A nanobody against an Elusimicrobium isomerase

A helical leucine, set among lysine, arginine and glutamate side chains, was the most distinctive residue of this site. It belonged to the target, 1-(5-phosphoribosyl)-5-[(5-phosphoribosylamino)methylideneamino] imidazole-4-carboxamide isomerase from Elusimicrobium minutum.

Target sequence: MIIFPAIDILDGKCVRLFKGDFNKTTVYENDPVKTAKDFESQGSKYLHIVDLDGAKNPLNRQSEIIKRIALETELNIQTGGGIRSEEQIKDYLDNGVSSVIVGSMAAVEPEKAKGWIKTFGKERIVLSLDVNIVNNEPFVAAYGWQGSSGKNLFDLINGYTLQGLRVLCTDISRDGALQGPNIDLYKNVLNKCPGVELQASGGVAGLNDLIKLKETGVHGVIVGKALYERKFTLREALSI

Starting nanobody (VHH): EVQLVESGGGLVQAGGSLRLSCVASGISIKNAQIAWYRQPPGNERDWVATILNDRIAYADSVKGRFTVSRDNAKNTLYLQMNSLEPEDTATYYCWDKFLRIWGQGTLVTVSS

Numbering ran sequentially along each chain, without an antibody scheme. All structures and binding effects were computed, and only experiments could confirm them.

The first mutant, R55G, removed a CDR2 arginine that formed a salt bridge with target Glu64 while lying near the like-charged Lys67. It was predicted to bind far worse and had no reliable placement on the target. Losing the salt bridge with nothing to compensate probably outweighed any relief from repulsion.

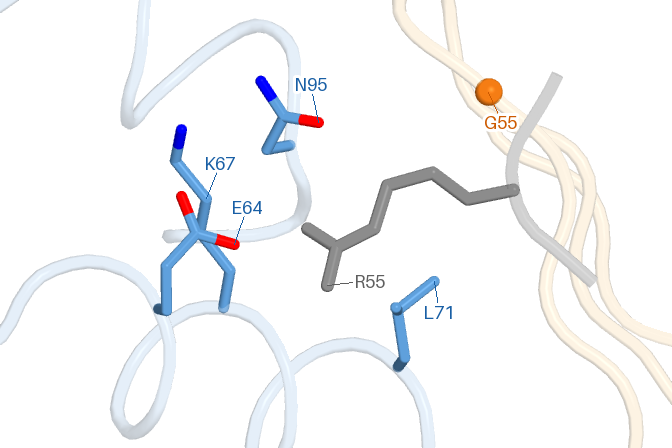
R55G near target Glu64 and Lys67, with the old side chain gray, the new residue orange and target residues blue. In every panel, a dashed line is a polar contact in that particular model; the description keeps to bonds found in a majority of the models.

In CDR3, R100S replaced an arginine that hydrogen-bonded to the target's Glu74 backbone and to Asn76, against which it also rested. Predicted binding was essentially unchanged, and the starting design was kept. Serine made no lasting contact, and binder Lys97 lost its packing against target Ala70, suggesting that these interactions added little overall.

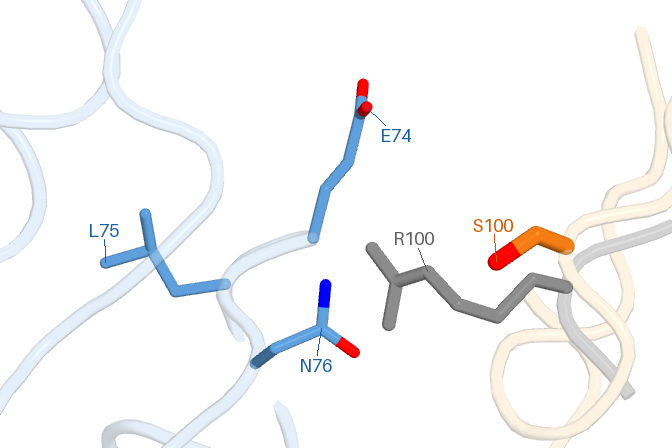
R100S beside target Glu74, Leu75 and Asn76.

K97I changed the CDR3 lysine that hydrogen-bonded to the target backbone at Ala70 and Thr73 and lay against Ala70 and Gly96. The predicted effect was strongly negative. No convincing complex emerged, perhaps because isoleucine lacks both the reach and the amino group to bond with backbone carbonyls.

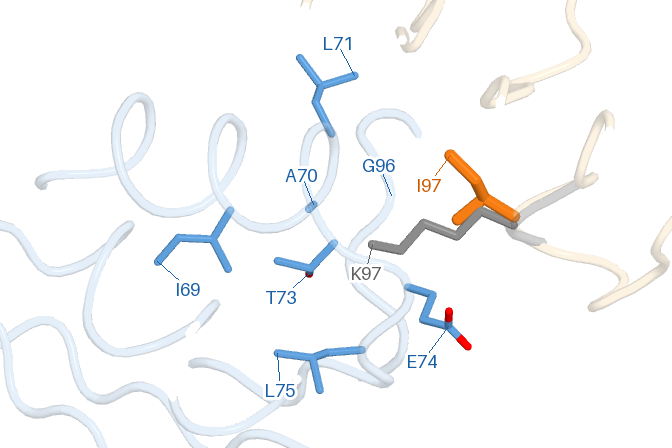
K97I laid onto the earlier pose, near target Ala70, Thr73 and Gly96.

Q33W replaced a CDR1 glutamine that hydrogen-bonded to the backbone of target Ala70 and touched Leu71, the helical leucine. This mutant came out behind in the prediction. Its placement was uncertain, but a bulky indole may have been unable to reproduce the slender amide's bond.

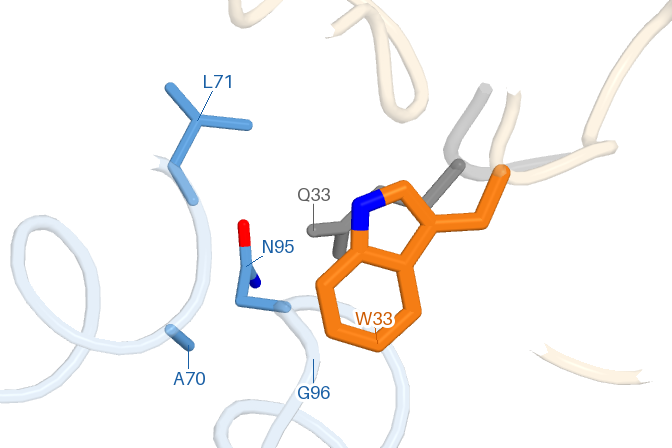
Q33W with target Ala70, Leu71 and Asn95.

The CDR2 replacement T50L exchanged a threonine that sat against target Leu71 and hydrogen-bonded to its backbone. The mutant was expected to be a much weaker binder and had no dependable pose. Leucine's extra bulk or its lack of a hydroxyl could have been responsible.

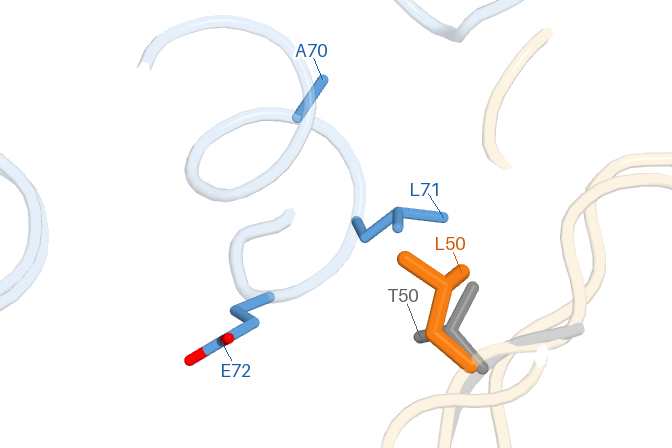
T50L overlaid on the earlier pose, with target Ala70, Leu71 and Glu72.

T50E put an acid in place of the same threonine at target Leu71. The modelled interface deteriorated sharply, leaving no trustworthy contacts. Polarity alone was apparently insufficient, and glutamate may have been too long or repelled by target Glu72.

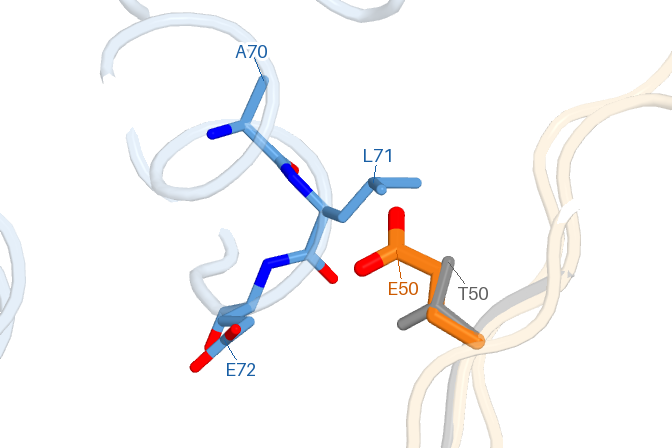
T50E overlaid on the earlier pose, near target Leu71 and Glu72.

With T50I, the threonine bonded to target Leu71 gave way to a similarly branched hydrocarbon. Predicted binding was far worse, and no clear pose was found. Together, the three replacements suggested that this position needed small size, a hydroxyl, or both.

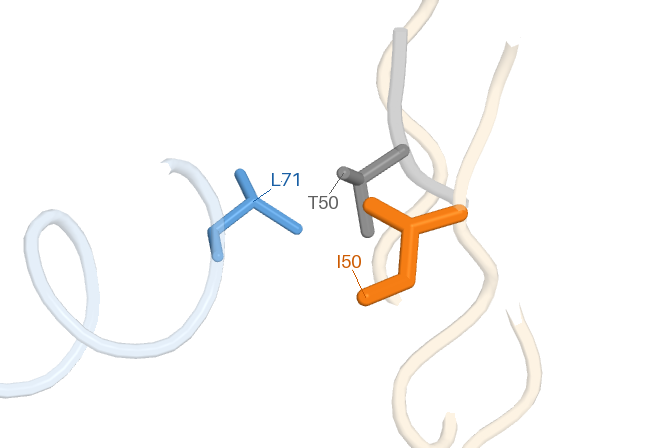
T50I next to target Leu71.

L52N altered a CDR2 leucine that leaned on target Asn95. The mutant was predicted to bind better and became the best design so far. Its Asn52 hydrogen-bonded to the backbone of target Asp94, so an amide probably suited this polar helix end better than a hydrocarbon did.

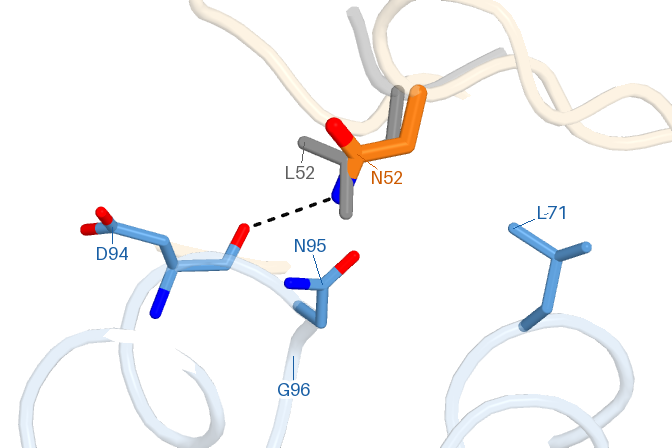
L52N among target Leu71, Asp94 and Asn95.

R55G was then made in the design carrying Asn52, where the arginine paired with target Glu64 and lay across Lys67 and Leu71. It came out far behind in the prediction and could not be placed reliably. Uncompensated loss of those contacts was again the likely cause.

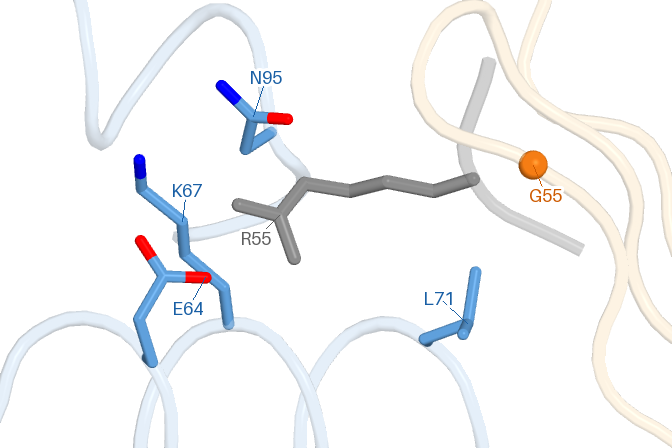
R55G with target Glu64, Lys67 and Leu71.

The next mutant combined D54V and R55G in CDR2 with F98L in CDR3. Binder Asp54 had no consistent contact, Arg55 touched target Glu64, Lys67 and Leu71, and binder Phe98 rested on target Asp94 and Gly96. The modelled interface improved, and all three replacements joined L52N in the best design so far. Val54 packed against target Glu64 and Lys67 and made a backbone hydrogen bond to Arg68, while Gly55 only grazed target Leu71. Leu98 lay against target Leu93 and Arg124, bonding to the latter through its own backbone.

The nanobody also shifted. Its Gln33 left target Leu71 for Asn95, Gly96 and a backbone-to-backbone bond with Asp94. Its framework Trp47 lost contact with target Glu72, and its Thr50 lost the bond to target Leu71. Removing an acid near target Glu64 may have helped, and the new contacts may have made the arginine dispensable, but no single replacement could be credited.

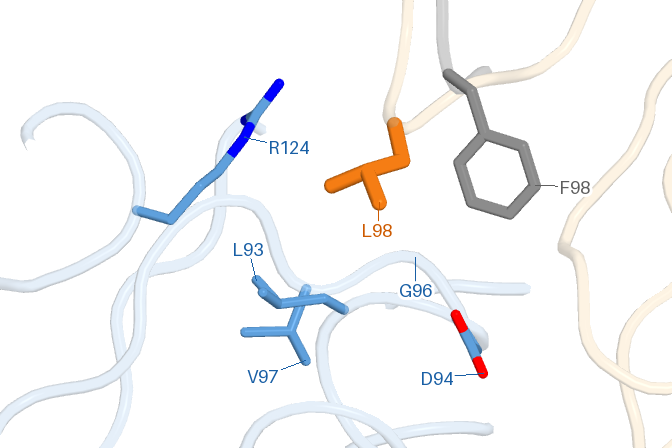
F98L among target Leu93, Asp94, Gly96 and Arg124.

N52T replaced the asparagine that now hydrogen-bonded to the target backbone at Lys67 and Asn95 and touched Leu71 and Asn95. The predicted effect was large and negative, with no well-defined complex. Threonine probably could not bridge the two helices as the amide had.

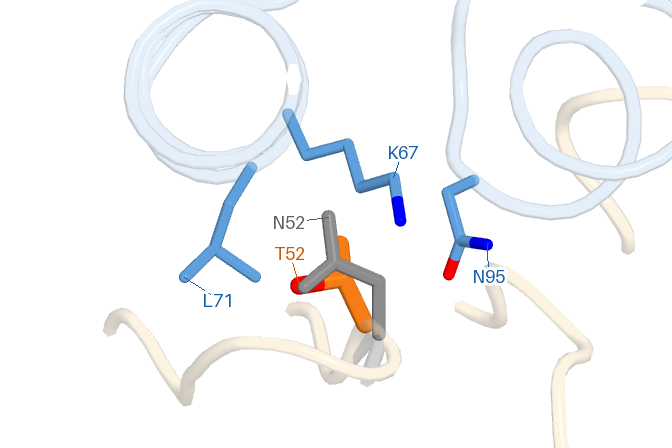
N52T laid onto the earlier pose, with target Lys67, Leu71 and Asn95.

K30E and A32G in CDR1 came together with V54D. Lys30 had no regular partner, Ala32 merely brushed target Asp94, and Val54 engaged target Glu64, Lys67 and Arg68. This mutant was expected to be a far weaker binder, and its pose was unresolved. Returning an acid near target Glu64 or loosening CDR1 with glycine might have hurt, though the three effects could not be separated.

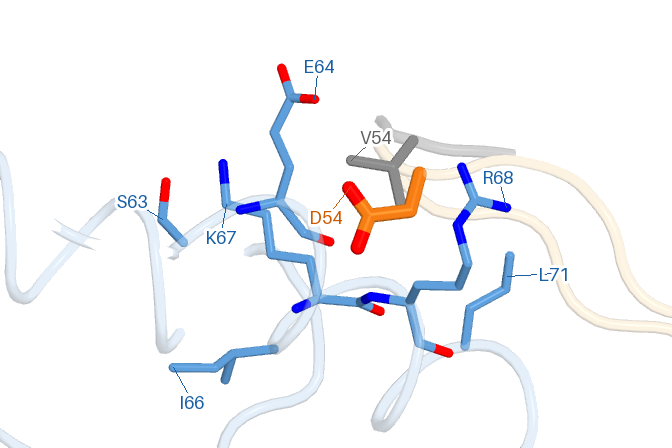
V54D laid onto the earlier pose, near target Glu64, Lys67 and Arg68.

T50I was repeated in the shifted design, where threonine touched target Leu71 without a hydrogen bond. It was predicted to bind much worse. Isoleucine still lay against Leu71, so the contacts did not explain the loss.

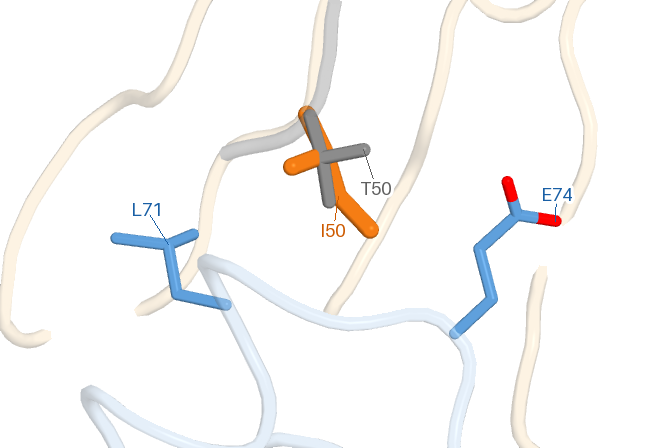
T50I with target Leu71 and Glu74.

A32R lengthened the CDR1 alanine that only skimmed target Asp94. The mutant came out ahead in the prediction and was kept. Arg32 formed a salt bridge with that aspartate, and the backbone of binder Asn31 gained a hydrogen bond to target Asn95. The charge pairing plausibly steadied the loop against the helix.

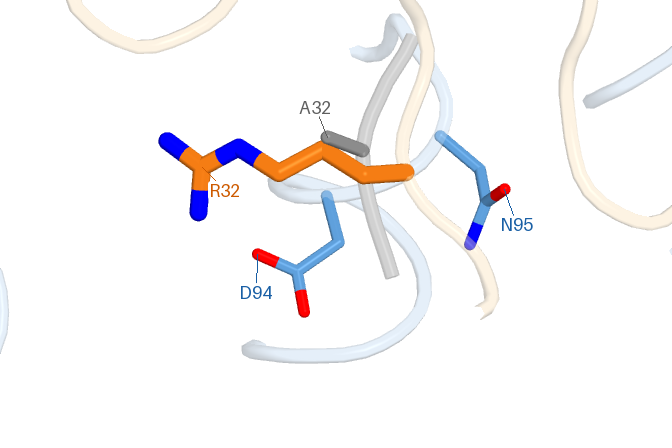
A32R beside target Asp94 and Asn95.

The best design overall carried A32R, L52N, D54V, R55G and F98L. Its interface was modelled with confidence, and it was predicted to bind far better than the starting nanobody.

Final sequence: EVQLVESGGGLVQAGGSLRLSCVASGISIKNRQIAWYRQPPGNERDWVATINNVGIAYADSVKGRFTVSRDNAKNTLYLQMNSLEPEDTATYYCWDKLLRIWGQGTLVTVSS

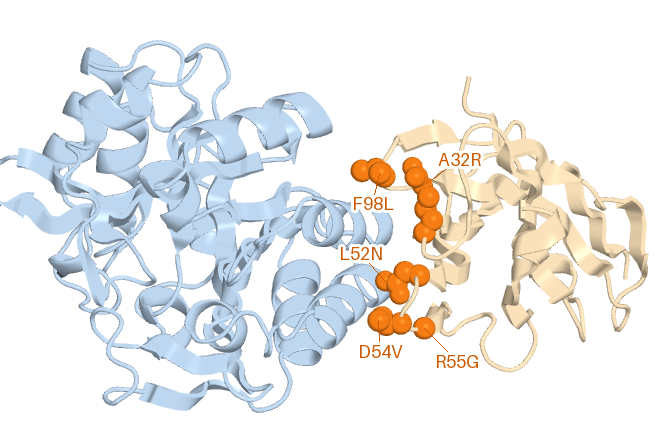
The final complex, with the target pale blue, the binder pale orange and side chains changed from the start as orange spheres.

The predictions favored a binder that covered target Leu71 and offered hydrogen bonds to the surrounding backbone. On the nanobody, that meant amides at 33 and 52, a small threonine at 50 and a long lysine donor at 97, plus arginine at 32 to pair with target Asp94. Val54, Gly55 and Leu98 were favored as a set, while position 100 mattered little in the starting pose. The predictions argued against larger residues at 50, tryptophan at 33, threonine at 52, isoleucine at 97, glycine at 55 without its companion replacements, and the combination of acids at 30 and 54 with glycine at 32.